# Substitutions in a nanobody against a Bacteroidales DUF6046 protein

The target is a DUF6046 domain-containing protein from Bacteroidales.

Target sequence: MDAVDRTNALIFADAIRHIFGINTPIYIPWGKNVPYEAGEFSNIQFVPEETILEELPTSEFGTNVFGAIMLEGGEYNMYDHDGSLVKKRFGDYTLPYSCIASFTRESNITKTEVLGSTGTVKEIYGKGDWQITIRGIAFNRRNGEKTTAHEQISTLSKWANVCDSIGVKSSMFRSKEIYNIVIETFSVQPIIGQWDAIPFQIDAISDEPIELYLP

Starting nanobody, numbered sequentially along the chain: QVQLQESGGGLVQPGGSLRLSCAASGLGFGILAMGWFRQAPGKEREFVAMIEVFSGDTDYADSVKGRFTISRDNGKNTVYLQMDSLKPEDTAVYYCAASNILTRFLRSPSYYQSWGQGTQVTVSS

The predicted pose of the binder on its target:
């Protein structure tokens, strides 16, 4: 990989940061240990990701896709408008290559009052699910591209109607042992007019067993 | 900005029919759902019906299910509400709304960012 690929990754990450108002540092896992100062992208840093076992694919825009995320195809349950479950078949779908994922996890704690005491006893029942936010930009491409921004948003809207556990393939997700997600919301941040770029956000939770640990 | 314009309201006898229209202009990619809400005098705005722009999936309040039909014009950002078998209790100002969010909570008006001015529907003899 060369410096041009890193520059494009910085530009995409910075665009997402500004569009979504991200004030925390964004880390771009890069296969090499190159502590590159971002210069004008002060909240964006390259980090070594020796846990990434696969080389990042190069996107059609000349950028390496960091956090490449594929939604695995299959038959999934969806709610009809009257609450009945129906199954629909989906093909594999790779999200736009410039997606950035954020992961948050909370511990599950149950508070118990002790009679005759002003304090509580806290019992940790394990870790909660991961809260996952995926932010990306759907682009209209002119150079023979198969997909428009409109088509990408249409496809994502269909995925957002799945009320089932969706398989996911991504090195970022795999490093956290996340293999399935449930999509809670899908939103867009439209640009006024008929722009070729549609920022979007997917909010999901991980679908993994909860283990109870008693100290 | 998304602009919403309702039309088609009016006075109708019980058992009659009306068709409301809502034309959206502006952000063609920025609308994921469109819906109808209504507000009777002295009451809060209540959900009537919703359609998802890309899937065509619909949802209806129990009070209108089977009598009202929401539909969308392919190729235009226009949504219709066909209201059949109208009752006096359907009398309200009907508002068109648009959302850039898909979630299971789209019956709540808080998830809609754009609203029309409303059109009066009166059902009386």

All structures and binding changes are computational predictions, not measurements.

## 1. E52D and F54Y

The starting nanobody is the first template, the design to which substitutions are applied and compared. In its CDR2, E52 hydrogen-bonds to target N161, and F54 rests against target H150, I153, S154 and S157. Predicted binding after E52D and F54Y deteriorates, and no reliable complex emerges. The shorter aspartate may fall short of N161, or the added hydroxyl may crowd the target helix.

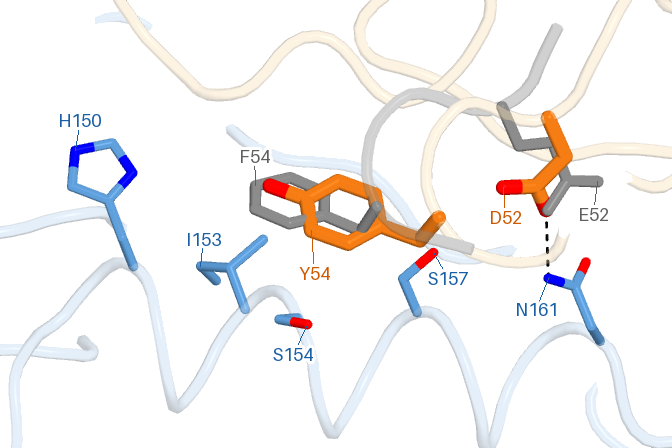
E52D and F54Y near target H150, I153, S154, S157 and N161, with old side chains gray, new ones orange and target residues blue. The close-ups each come from a single predicted structure, whose polar contacts are dashed; some don't hold up in repeat predictions, and the text doesn't count them.

## 2. F54M

F54M alone replaces the ring lying against that helix. As a result, predicted affinity is lost, and the binder's placement becomes uncertain. Methionine is also hydrophobic, so the flat, rigid shape of phenylalanine probably matters.

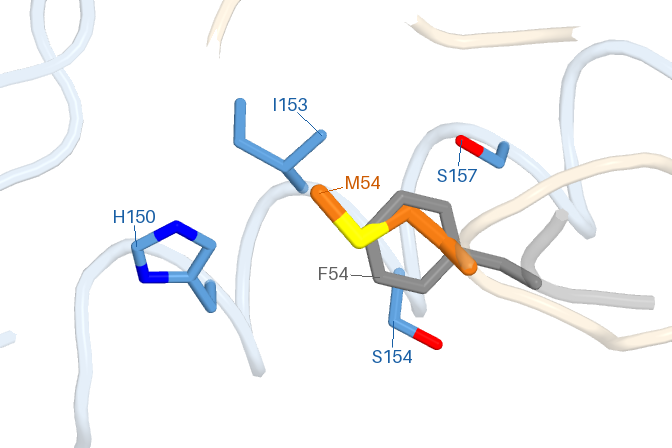
F54M beside target H150, I153, S154 and S157.

## 3. T58L and N100T

T58 in CDR2 only grazes target H81, while N100 in CDR3 hydrogen-bonds to the backbone of target V188, partly through its own backbone. Applied to the template, T58L and N100T disfavor predicted binding, leaving no dependable pose. A β-branched threonine could disturb the pairing with the target strand, although T58L may also contribute.

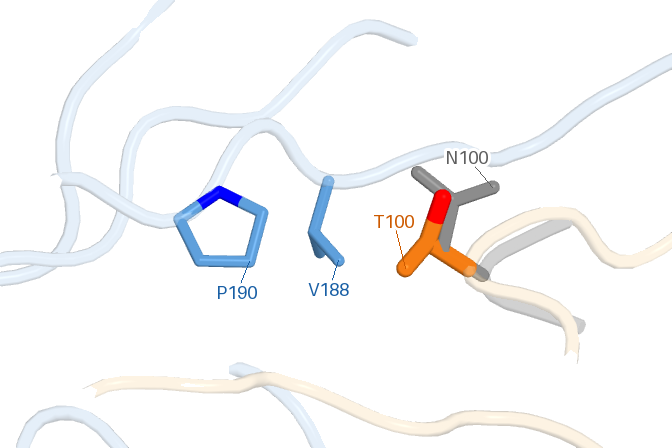
N100T near target V188 and P190.

## 4. E52L

E52L replaces the carboxylate that bonds to target N161. Given this substitution, the model expects greatly diminished binding and cannot place the binder with confidence. Leucine's side chain cannot hydrogen-bond, which suggests that this site needs a polar partner.

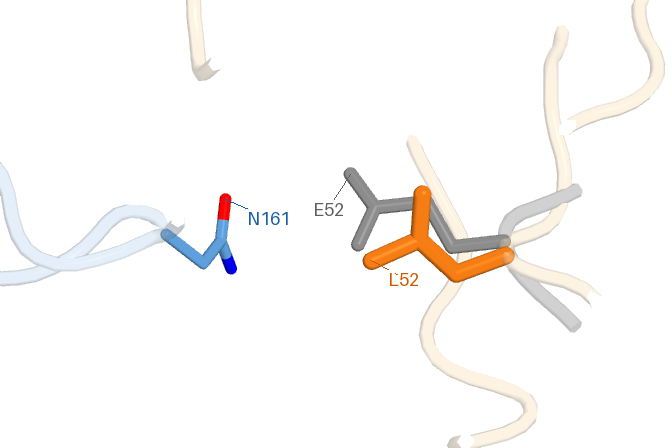
E52L beside target N161.

## 5. L27I and F29I

In CDR1, L27 contacts target P190 and I192, and F29 contacts target H150 and I198. The predicted effect of L27I and F29I is to weaken binding, with no trustworthy pose. Both sites stay hydrophobic, so β-branching may suit the loop poorly at one or both.

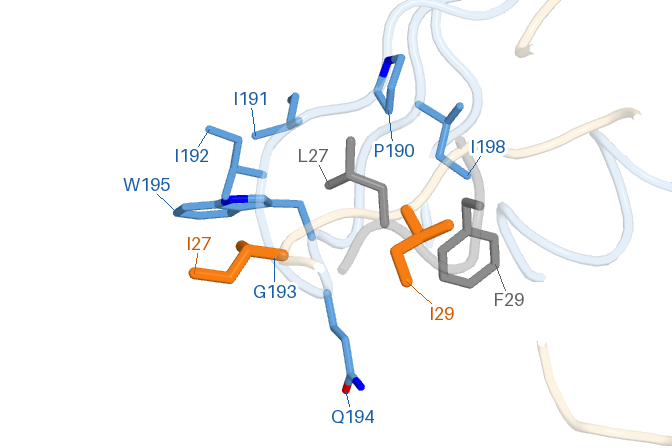
L27I and F29I, overlaid on the template's pose, near target P190, I192, W195 and I198.

## 6. S55Y

Here S55Y is examined, at a CDR2 serine that hydrogen-bonds to target N161. Predicted binding is sharply diminished by it, and the pose is unresolved. Tyrosine keeps a hydroxyl, but its ring is probably too large to sit against the helix.

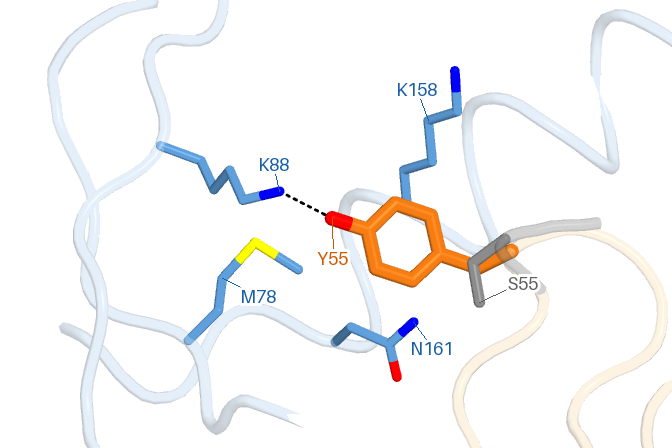
S55Y near target M78, K88, K158 and N161.

## 7. G30W

G30 in CDR1 lightly brushes target V188 and P190. Modelled binding after G30W deteriorates, and no credible complex is found. The indole may lack room, or the loop may depend on the flexibility of glycine.

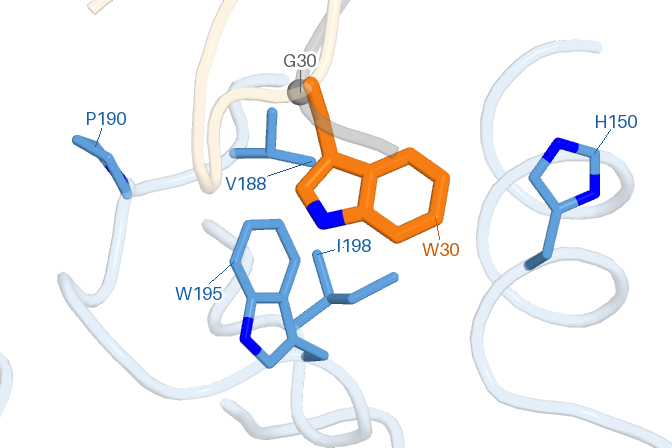
G30W near target H150, V188, P190, W195 and I198.

## 8. D59R and L106K

Neither D59 in CDR2 nor L106 in CDR3 touches the target consistently. As a result of D59R and L106K, predicted affinity is gained, and this design becomes the template.

R59 now lies against target H81, while K106 has no persistent partner. Binder L32 adds a contact with target S187, and binder F54 exchanges its contact with S157 for a backbone hydrogen bond to S154. Arginine's reach and positive charge may suit a target loop in which D80 and D82 flank H81, but this design cannot apportion the credit.

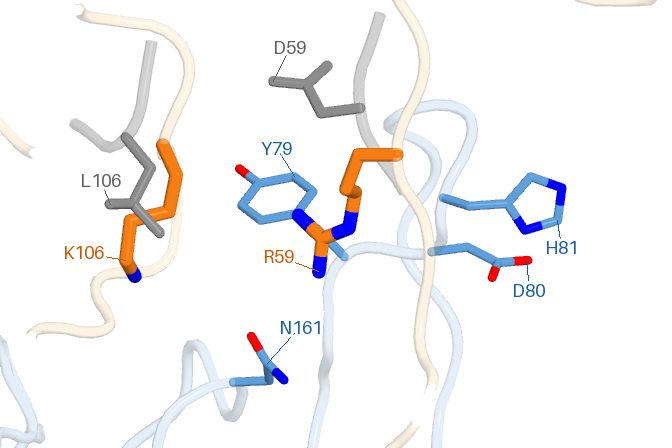
D59R and L106K with target Y79, D80, H81 and N161.

## 9. E52T

E52 still hydrogen-bonds to target N161. Applied to the new template, E52T disfavors predicted binding. T52 makes no lasting contact. Binder F54 regains S157 but loses its bond to S154, and the L27 and L32 contacts with target I192 and S187 disappear. Together with the aspartate and leucine designs, this suggests that the position needs both the length and the polar tip of glutamate.

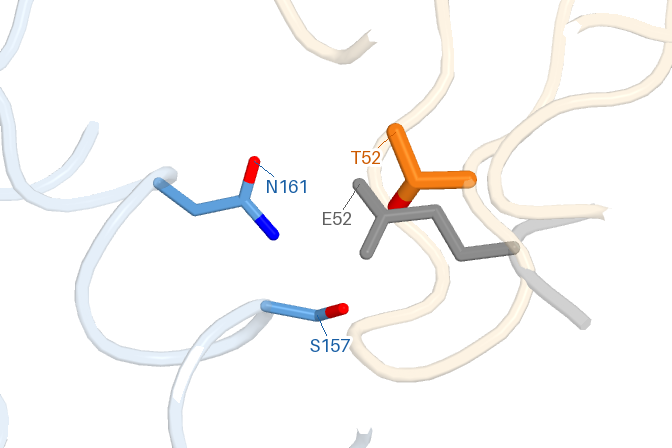
E52T near target S157 and N161.

## 10. L102Y

L102 in CDR3 packs against target S157 and forms a backbone-to-backbone hydrogen bond with target F186. Given L102Y, the model expects much poorer binding and yields no reliable pose. A bulky ring between the target's helix and strand could pry that backbone pairing apart.

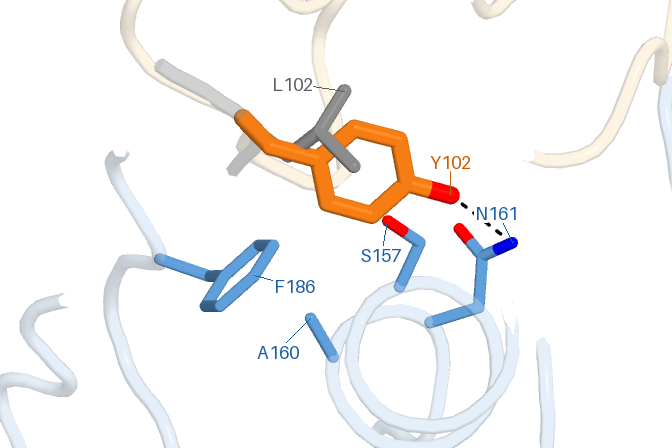
L102Y among target S157, A160, N161 and F186.

## 11. F29S and S55T

F29 contacts target H150 and I198, and in this template S55 rests against target K158. The predicted effect of F29S and S55T is to strengthen binding, and both are carried forward.

S29 keeps only the I198 contact, whereas T55 touches both S154 and K158. Threonine's extra methyl may fill a small gap that tyrosine would overfill. A ring at position 29 appears dispensable, although neither substitution is tested alone.

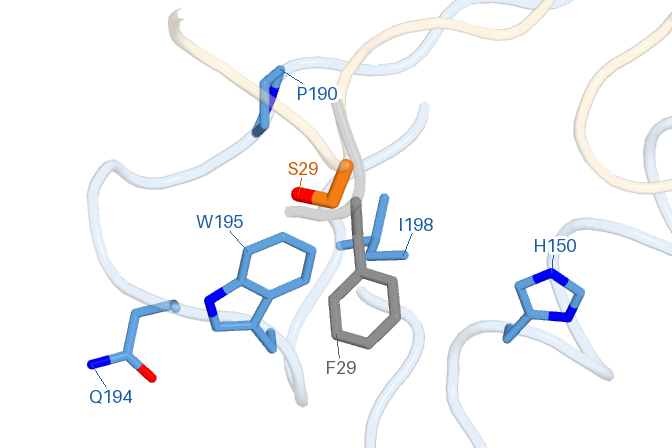
F29S near target H150, P190, Q194, W195 and I198.

## 12. R59D

Here the reversion R59D is examined, at the arginine lying against target H81. Predicted binding is diminished by it, and D59 scarcely reaches the histidine. Because K106 is retained, this comparison supports a contribution from arginine itself, plausibly through its length and charge.

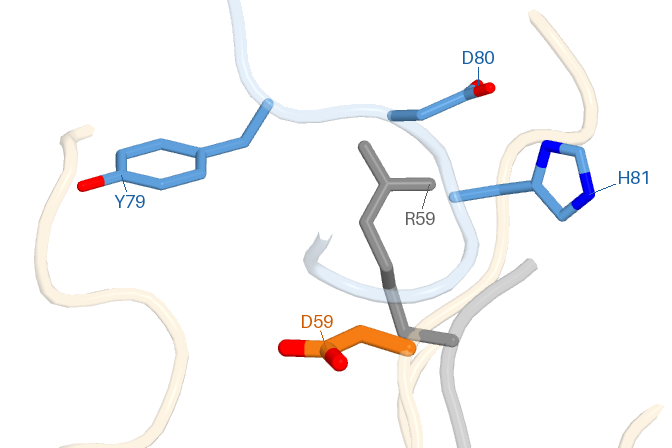
R59D beside target Y79, D80 and H81.

## 13. A33I

A33 in CDR1 has no consistent contact with the target. Predicted binding after A33I improves, and the design becomes the template. I33 also lacks a regular target partner, so contacts do not explain the gain. Better packing within the nanobody is one possibility.

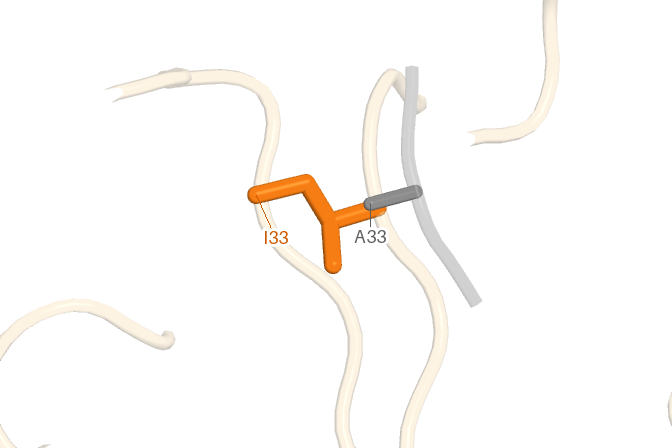
A33I, with no target residue close enough to be drawn.

## 14. R59D and S108P

R59 now contacts target H81 and hydrogen-bonds to the backbone of target Y79, while S108 in CDR3 has no stable partner. As a result of R59D and S108P, predicted affinity is neither appreciably gained nor lost, and the template is kept.

D59 touches and hydrogen-bonds to H81, and P108 has no steady contact. Binder R104 picks up target V162, while L102 loses its packing against target F186. The new bond or a stiffer CDR3 may offset the missing arginine, whose advantage seems to depend on context.

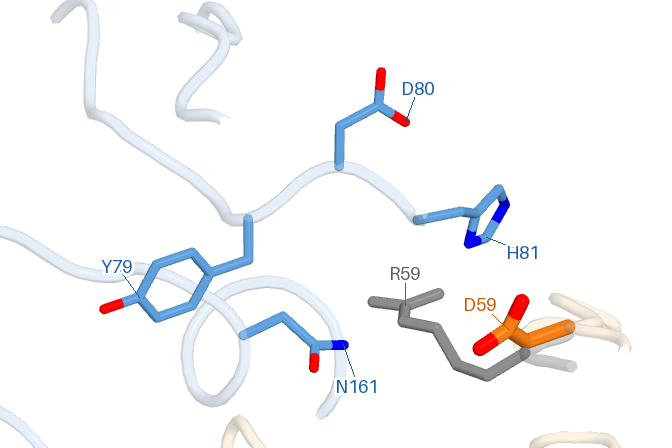
R59D with target Y79, D80, H81 and N161.

## 15. G30Y and L102Y

G30 skims target V188, Q189 and P190. L102 contacts target S157, A160 and F186 and pairs with the F186 backbone. Applied to the template, G30Y and L102Y strongly disfavor predicted binding, and no pose is dependable. L102Y alone was already heavily penalized, so the share of G30Y is unknown, though both rings may crowd the interface.

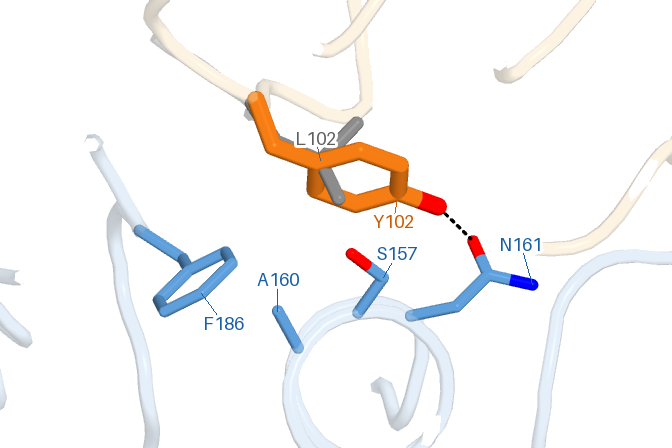
L102Y near target S157, A160, N161 and F186.

## 16. F54I and T55M

F54 contacts target H150, I153, S154 and I198, with a backbone hydrogen bond to S154, and T55 touches target S154 and K158. Given F54I and T55M, the model expects far weaker binding and leaves the complex uncertain. Losing the ring and lengthening its neighbor could each spoil the fit against the helix.

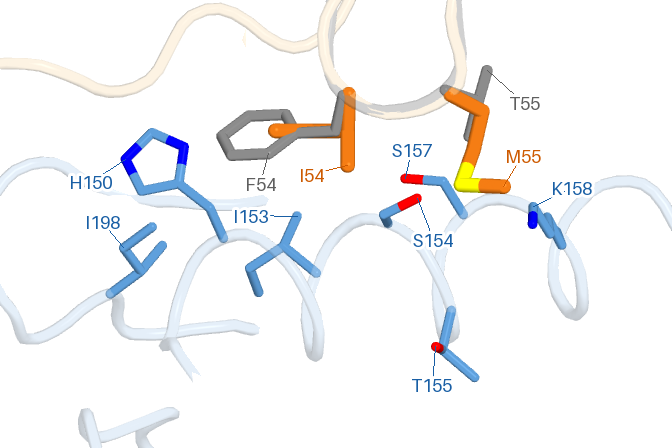
F54I and T55M, overlaid on the template's pose, near target H150, I153, S154, S157, K158 and I198.

## 17. L32P and T55F

L32 in CDR1 lies along target F186, S187 and V188, and T55 against target S154 and K158. The predicted effect of L32P and T55F is to weaken binding severely, with no convincing pose. Proline may distort CDR1 and give up leucine's packing, while phenylalanine probably brings the same excess bulk as tyrosine at position 55.

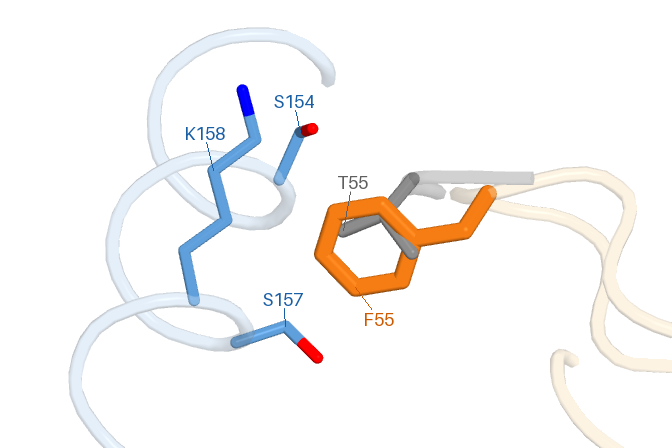
T55F beside target S154, S157 and K158.

## Final design and what the target favors

Design 13, carrying F29S, A33I, S55T, D59R and L106K, is the best overall. Its interface is modelled with confidence, and its predicted binding is far better than that of the starting nanobody.

Final sequence: QVQLQESGGGLVQPGGSLRLSCAASGLGSGILIMGWFRQAPGKEREFVAMIEVFTGDTRYADSVKGRFTISRDNGKNTVYLQMDSLKPEDTAVYYCAASNILTRFKRSPSYYQSWGQGTQVTVSS

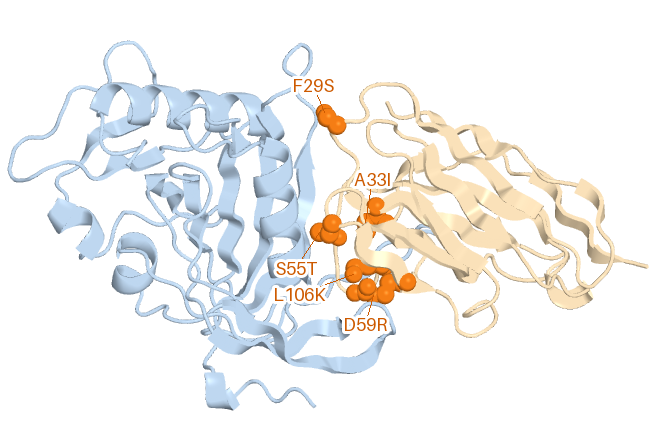
The final complex, with the target pale blue, the binder pale orange and the side chains that differ from the start as orange spheres.

Against the target helix from H150 to N161, the predictions favor phenylalanine at binder position 54, a small residue such as threonine at 55, and glutamate at 52 to reach N161. Binder K106 also bonds to N161 in the final model, though its contribution is not isolated.

Along the target strand from I183 to V188, the favored arrangement pairs the backbones of binder N100 and L102 with V188 and F186, with L32 packed alongside. Binder I101 and T103 touch target T185, and R104 bonds to the I183 backbone, but these three are untested. At the edges, binder L27 covers target P190, and arginine at 59 is favored, depending on context, beside target Y79 and H81. Isoleucine at 33 appears to help indirectly.

The predictions argue against shortening E52 or making it nonpolar, replacing F54, and placing large side chains at binder positions 30, 55 or 102.